Changes to a nanobody modelled against a DUF3263 protein

The target is a DUF3263 domain-containing protein from Antrihabitans, possibly a single domain of it.

Target sequence: MKNPENTSRLMLDFACSWRRFGGGPDEDIMVRFGLTAPEYFSRLEGIVKAGHHNLDEQTATEILKVCRRRLWTYRTGHDSLRAPA

Starting nanobody: QVQLVESGGGLVQPGGSLRLSCAASGFTGTPNNMGWYRQAPGKQRELVARFSNAGYTGYADSVKGRFTISGDNAKNTVYLQMNSLKPEDTAVYYCNAELRVSSGTWSYKDYWGQGTQVTVSS

A model of the two together, with the target as the first chain:
Amino acid sequence: MKNPENTSRLMLDFACSWRRFGGGPDEDIMVRFGLTAPEYFSRLEGIVKAGHHNLDEQTATEILKVCRRRLWTYRTGHDSLRAPA
Amino acid sequence: QVQLVESGGGLVQPGGSLRLSCAASGFTGTPNNMGWYRQAPGKQRELVARFSNAGYTGYADSVKGRFTISGDNAKNTVYLQMNSLKPEDTAVYYCNAELRVSSGTWSYKDYWGQGTQVTVSS
């Protein structure tokens, strides 16, 4: 039986490790969480915005920026090296 | 006392190479990642390259293919090999190290060196 709080902490731990490296490879996300990257980043954005976490403000901001950049890429269907600034 | 000491800056002609080093001391553990930023006069500081303690790297688009970041875990040292240098690479280069300050929360602290000047000019 999975503990939802424990799952959120594992996602945040992964996000913190990867926030300054583009958010993490799609393959690693699938292996660790069983989620596609769009699903992962959508959930991650929700967790951070809900504010029930022990992230400092700068770290939360950096994670949200990564989520927005990654989700923009999937919506455009484009391999975007030119994601919005 | 945590210290980051940069070295290897200098004057070089366009197309030349330089190798920057950053030695970290006074840490009670291994930095989560280390990297290089640069700042030209009148401009904002920007990321150049970053290297994690797990071996992941990241580069600014403007330096991909020309700059290589690497680390020596035994010496808490990170290096930046800069090849095919251009005048627009002229800047003060700052070493950065990120440490996790608490295992119970996701809190991180950035440490910065004093900077080393890189000048690319004919």

The site combines two helical stretches of the target with neighbouring loops, Arg20 to Gly22 and Asn54 to Asp56. The binder's CDR1 and CDR2 gather around target Phe21, while CDR3 reaches from the Asn54 loop to Arg19 and Arg20. Numbering is sequential along each chain, not by an antibody scheme. All structures and binding outcomes are computed predictions, not measurements. Each design is made from and compared with the current lead, initially the starting nanobody.

Design 1. With p.Phe51Val in CDR2, the modelled interface is essentially unchanged, and the change is not kept. Both side chains only graze target Phe21, so the aromatic ring appears to add little here.

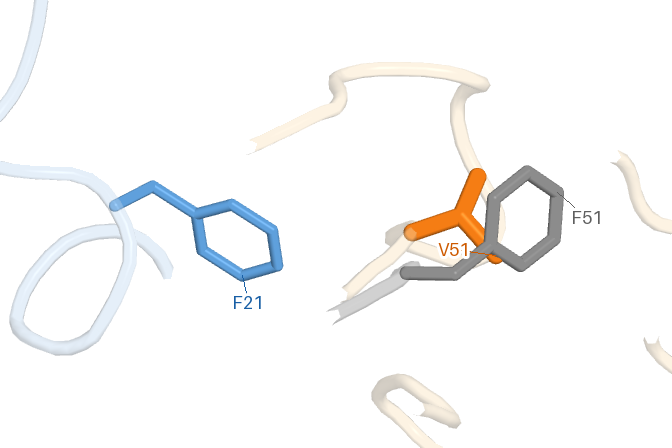
Binder p.Phe51Val near target Phe21, with the old side chain in gray, the new one in orange and target residues in blue. Each close-up shows one of several predicted models, with close polar atoms joined by dashes; the discussion ignores those that don't recur across predictions.

Design 2. Combining p.Asn33Phe in CDR1 with p.Phe51Asp makes the nanobody less likely to bind, by the model, and both are dropped. Binder Asn33 lies against target Phe21 in the current lead, but the variant cannot be placed reliably. Crowding at 33 or a charge at hydrophobic position 51 could be responsible.

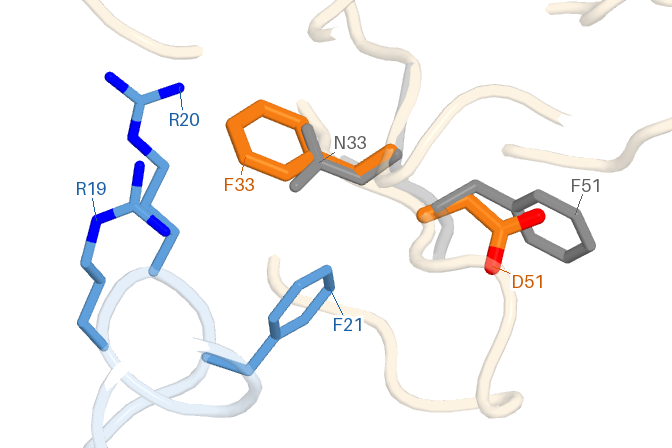
Binder p.Asn33Phe and p.Phe51Asp laid onto the earlier pose, with target Arg19, Arg20 and Phe21.

Design 3. The CDR2 change p.Gly58Ile improves the modelled interface, and this design becomes the current lead. Glycine hardly reaches target Phe21, whereas isoleucine packs against it, probably covering more of the ring with nonpolar surface. The gain comes despite the loss of a salt bridge between binder Arg100 and target Asp13.

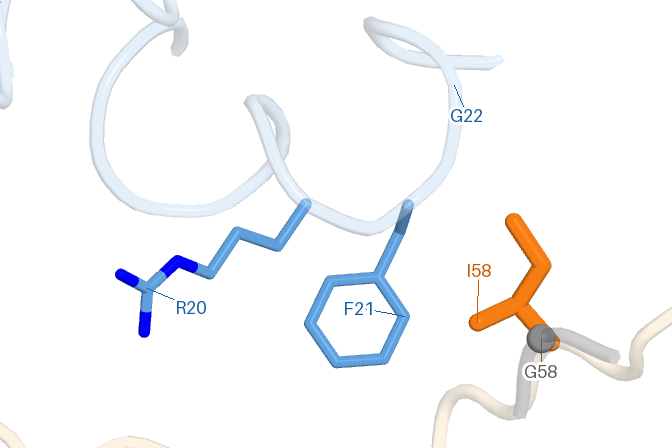
Binder p.Gly58Ile with target Arg20, Phe21 and Gly22.

Design 4. With p.Ser52Thr in CDR2 and p.Ser107Ala in CDR3, the modelled interface deteriorates sharply, and neither is kept. The binder's serines rest against target Phe21 and Asp56, respectively. The variant has no dependable pose, so the effects of adding a methyl group and removing a hydroxyl cannot be separated.

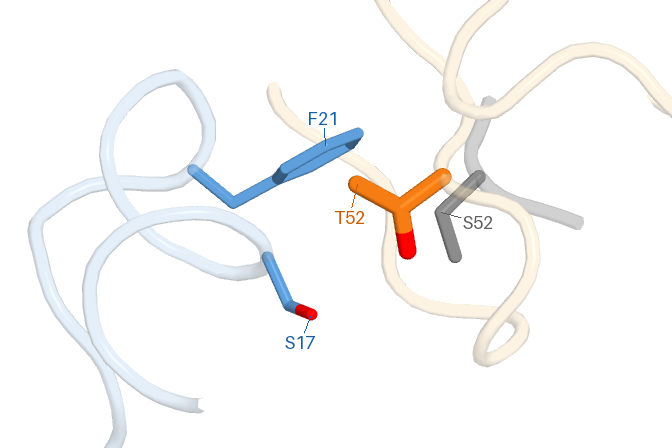
Binder p.Ser52Thr laid onto the earlier pose, with target Ser17 and Phe21.

Design 5. The CDR3 change p.Gly104Asp leaves the binder far less likely to bind, by the model, and is discarded. Binder Gly104 only brushes target Asn54, so contacts do not explain why no reliable pose remains. The loop may need a backbone shape that glycine adopts most easily.

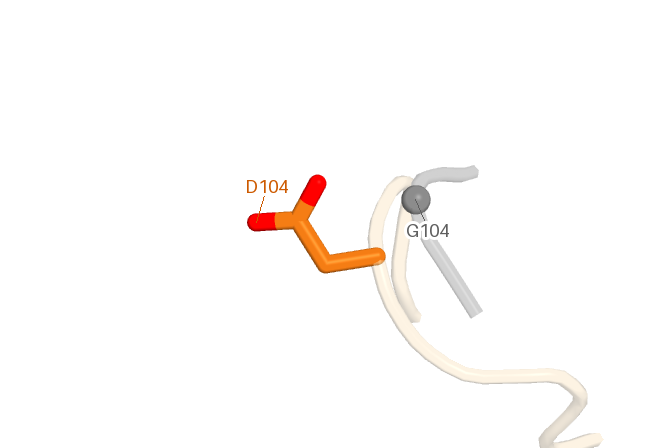
Close-up of binder p.Gly104Asp, with no target residue near enough to be drawn.

Design 6. Pairing p.Tyr56Asp in CDR2 with p.Tyr108Trp in CDR3 causes the modelled interface to deteriorate greatly, and the current lead stands. Binder Tyr56 packs against target Trp18. Binder Tyr108 meets target Cys16, Arg19 and Thr59 and makes a backbone hydrogen bond to target Asp56. The variant's placement is uncertain; either a charge beside the tryptophan or a bulkier ring at 108 could be at fault.

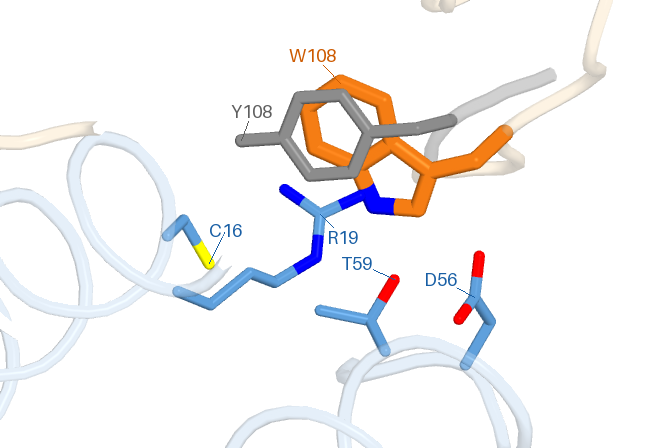
Binder p.Tyr108Trp laid onto the earlier pose, with target Cys16, Arg19, Asp56 and Thr59.

Design 7. A design carrying p.Thr57Pro in CDR2 and p.Gly104Ser is much less likely to bind, by the model, and is set aside. The original residues make only glancing contact with target Phe21 and Asn54, respectively, yet the variant finds no convincing pose. This fits a need for glycine at 104, although proline could equally distort CDR2.

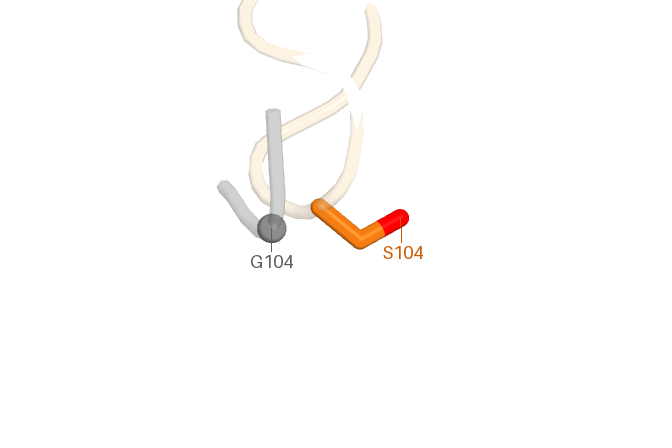
Binder p.Gly104Ser laid onto the earlier pose, with no target residue near enough to be drawn.

Design 8. With p.Thr105Ile and p.Tyr108Phe in CDR3, the modelled interface holds about level, and neither is adopted. Isoleucine sits against target Asn54 as threonine does. Phenylalanine keeps the contacts with target Cys16 and Thr59 and the backbone bond to target Asp56, but loses Arg19. Binder Glu98 also stops packing against target Arg20. Neither hydroxyl seems essential.

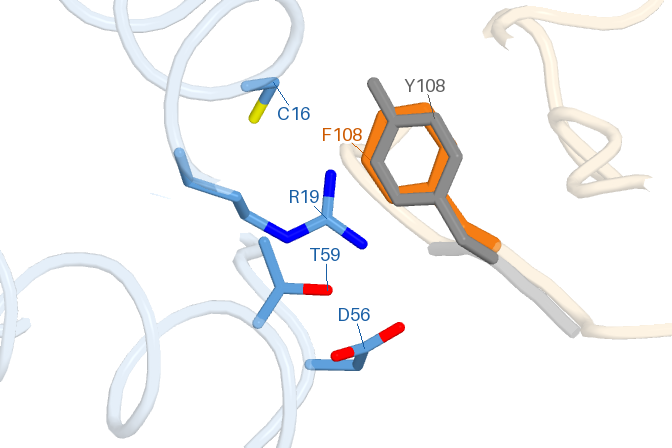
Binder p.Tyr108Phe with target Cys16, Arg19, Asp56 and Thr59.

Design 9. Together, p.Asn32Thr in CDR1 and p.Trp106Tyr in CDR3 make the nanobody more likely to bind, by the model, and both are carried forward. Binder position 32 has no steady target contact before or after. At 106, tyrosine gives up packing against target Arg9 and His53, gains it with Asp13 and Asn54, and retains Leu12, Cys16 and Leu55. The hydrogen bond to target Asp13 and the backbone pairing with target Asn54 and Asp56 persist. The smaller ring may fit better, but neither change is tested alone.

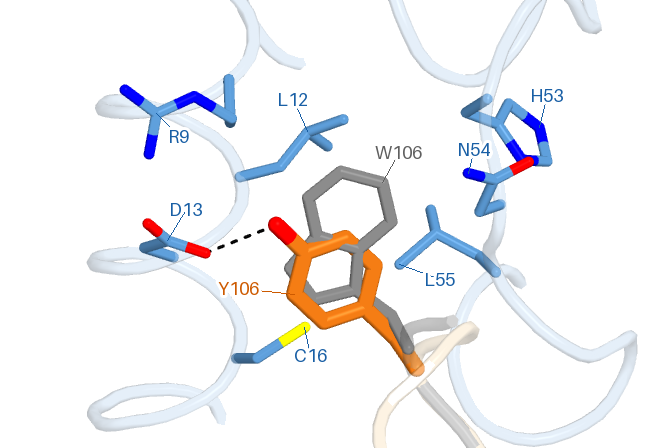
Binder p.Trp106Tyr with target Arg9, Leu12, Asp13, Cys16, His53, Asn54 and Leu55.

Design 10. Applied to the current lead, p.Phe51Val leaves the design about as likely to bind, by the model, and is not retained. As in design 1, either hydrophobic residue sits at the fringe of target Phe21.

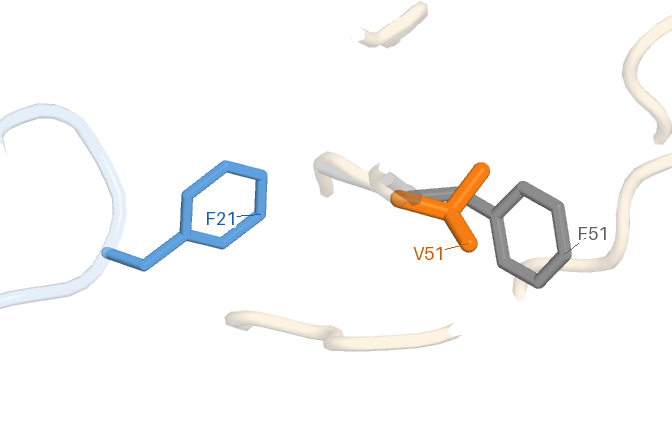
Binder p.Phe51Val near target Phe21.

Design 11. With p.Asn33Ser and p.Tyr56Met, the modelled interface improves, and the pair enters the current lead. Binder Ser33 preserves the contact with target Phe21 using a smaller side chain. Binder Met56 packs against target Trp18 and Phe21, as tyrosine does, and also reaches Ser17. Its flexible, nonpolar chain may follow this surface more closely than a rigid ring, though the credit cannot be divided between the changes.

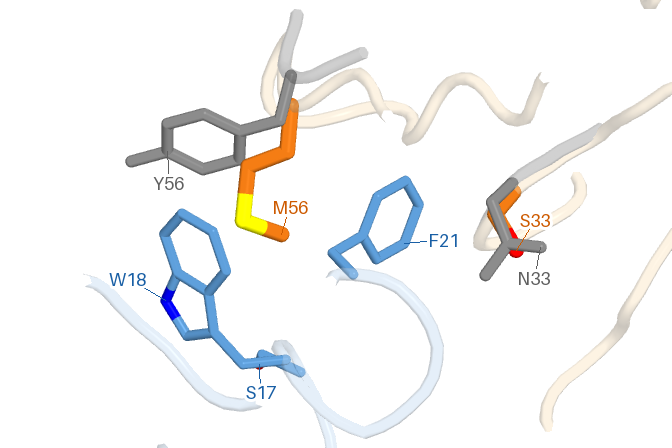
Binder p.Tyr56Met and p.Asn33Ser with target Ser17, Trp18 and Phe21.

Design 12. Introducing p.Tyr106Ser and p.Ser107Glu makes the binder far less likely to bind, by the model, and both are rejected. No trustworthy pose results. Serine at 106 lacks the ring that spans target Leu12, Cys16 and Leu55, and glutamate at 107 would put a negative charge beside target Asp56. Either could unsettle CDR3.

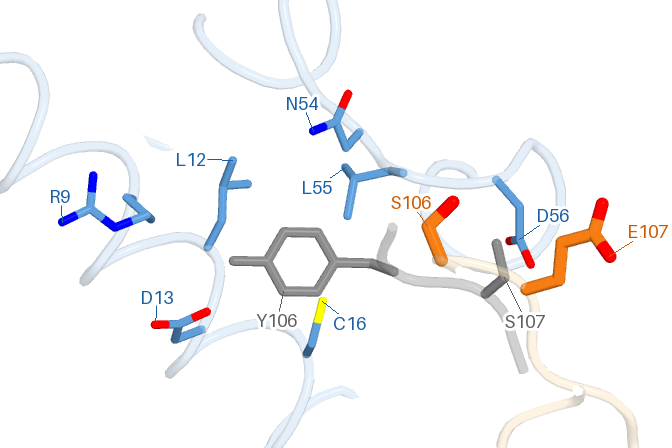
Binder p.Tyr106Ser and p.Ser107Glu laid onto the earlier pose, with target residues including Leu12, Asp13, Cys16 and Asp56.

Design 13. The modelled interface deteriorates with p.Thr105Phe and p.Tyr106Thr, so the current lead stays. Binder Phe105 still lies against target Asn54. Binder Thr106 keeps target Cys16, Leu55 and the backbone bond to Asn54, but loses Leu12, Asp13 and the backbone bond to Asp56. Binder Tyr108 also loses its bond to target Asp56. These losses suggest that threonine is too short to replace the ring, although Phe105 may contribute.

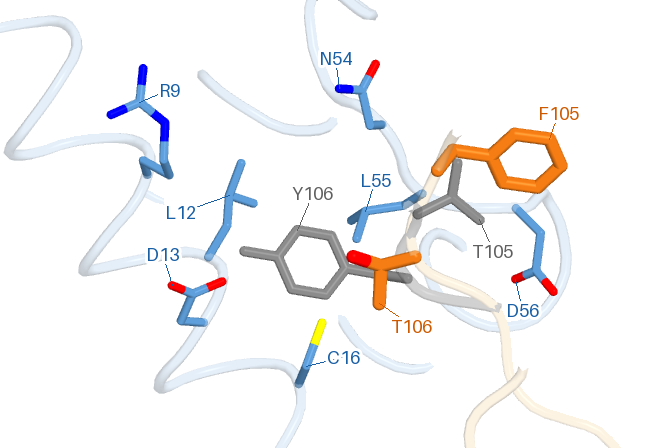
Binder p.Tyr106Thr and p.Thr105Phe with target residues including Leu12, Asp13, Cys16, Asn54 and Leu55.

Design 14. With p.Arg50Tyr in CDR2 and p.Ser107Thr, the design is much less likely to bind, by the model, and is not pursued. In the current lead, binder Arg50 packs against target Arg20 and Phe21, and binder Ser107 against target Asp56. The variant cannot be positioned with confidence, leaving open which change matters.

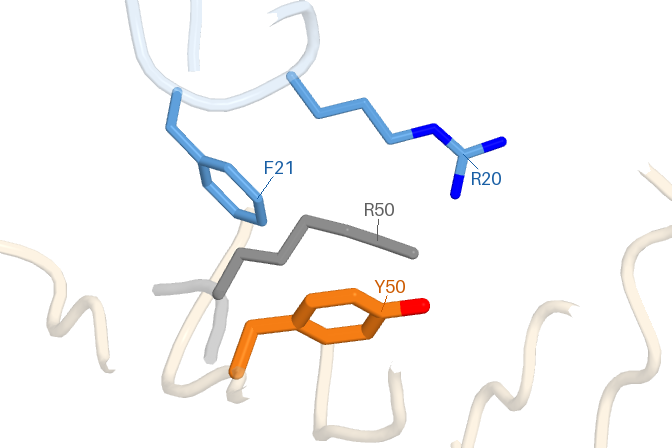
Binder p.Arg50Tyr laid onto the earlier pose, with target Arg20 and Phe21.

Design 15. On its own, p.Arg50Asn makes the modelled interface deteriorate severely, and arginine is retained. Asparagine keeps the contact with target Phe21 and removes a like-charge pairing with target Arg20, but also loses the packing against it. CDR3 hydrogen bonds rearrange: binder Tyr106 and Ser107 gain bonds to target Thr59 and Asp56, while binder Tyr108 and Asp110 lose theirs to target Asp56 and Gln58, respectively. Arginine's particular reach and packing appear to outweigh any repulsion.

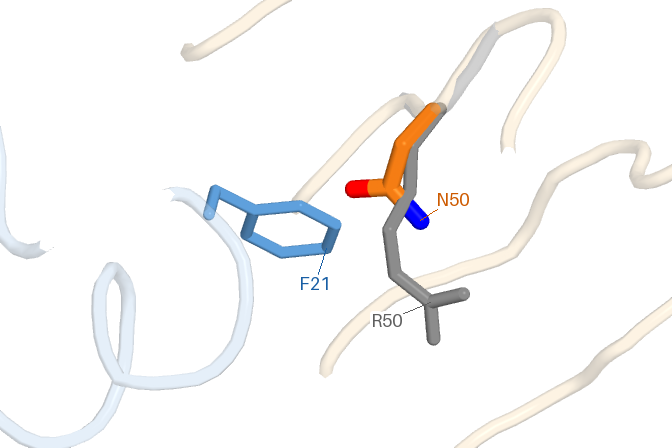
Binder p.Arg50Asn, with the old binder laid onto the new pose, beside target Phe21.

Design 16. Restoring two starting residues through p.Met56Tyr and p.Ile58Gly leaves the nanobody less likely to bind, by the model, and the current lead is kept. Binder position 56 loses target Ser17, and position 58 scarcely reaches target Phe21; a new contact between binder Tyr106 and target His53 does not compensate. This agrees with design 3 but does not isolate the value of methionine.

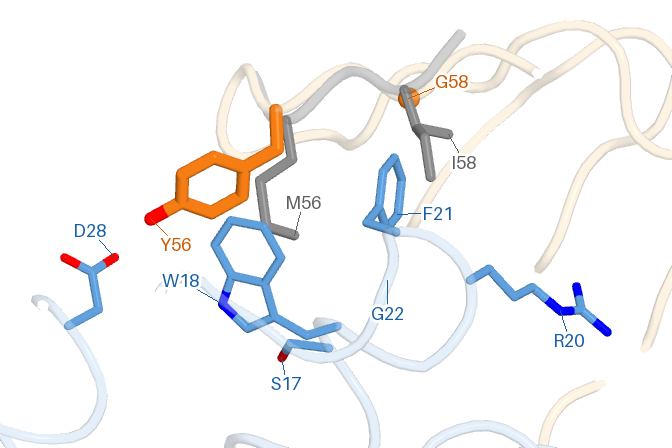
Binder p.Met56Tyr and p.Ile58Gly with target residues including Ser17, Trp18 and Phe21.

Design 17. With p.Ser107Gly and p.Tyr108Asn, the modelled interface deteriorates drastically, and neither is kept. The variant has no reliable pose. Glycine may loosen the binder backbone beside target Asp56, while asparagine removes the ring that lies against target Arg19 and Thr59.

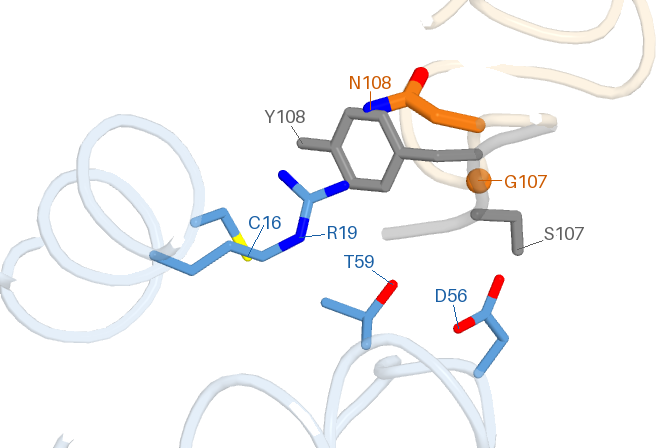
Binder p.Tyr108Asn and p.Ser107Gly laid onto the earlier pose, with target Cys16, Arg19, Asp56 and Thr59.

The best overall is design 11, which carries p.Asn32Thr, p.Asn33Ser, p.Tyr56Met, p.Gly58Ile and p.Trp106Tyr. Its interface is confidently predicted, and it is far more likely to bind than the starting nanobody, by the model.

Final sequence: QVQLVESGGGLVQPGGSLRLSCAASGFTGTPTSMGWYRQAPGKQRELVARFSNAGMTIYADSVKGRFTISGDNAKNTVYLQMNSLKPEDTAVYYCNAELRVSSGTYSYKDYWGQGTQVTVSS

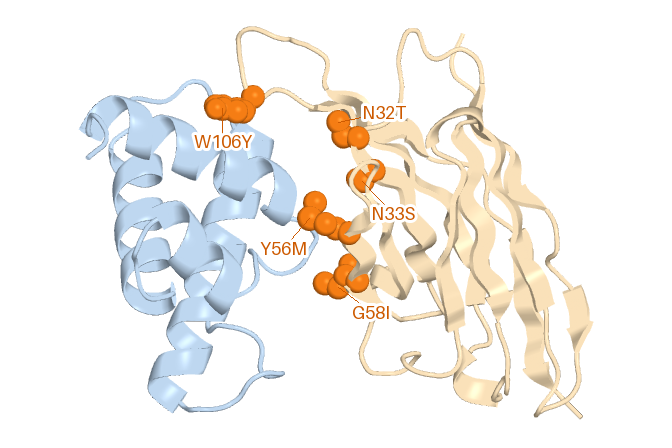
The final complex, with the target in pale blue, the binder in pale orange and side chains that differ from the start as orange spheres.

The predictions favor close packing around target Phe21, with small residues at binder positions 33 and 52, nonpolar Met56 and Ile58, and Arg50 retained despite its proximity to target Arg20. Of the gains, only Ile58 is shown in isolation. In CDR3, they favor an aromatic residue at 106 that covers target Leu12, Cys16 and Leu55 and hydrogen-bonds to Asp13, with its backbone paired to the target's Asn54 loop. Tyrosine or phenylalanine suits binder position 108. Binder Glu98 and Asp110, never varied, supply salt bridges in the patch formed by target Arg19 and Arg20, while binder positions 51 and 105 tolerate valine and isoleucine, respectively.

The predictions argue against replacing binder Arg50 or Gly104. On evidence from paired changes only, they also discourage altering binder Ser107, placing small residues at 106 or 108, adding bulk at 33, 52 or 108, and introducing proline at 57 or aspartate at 51 or 56.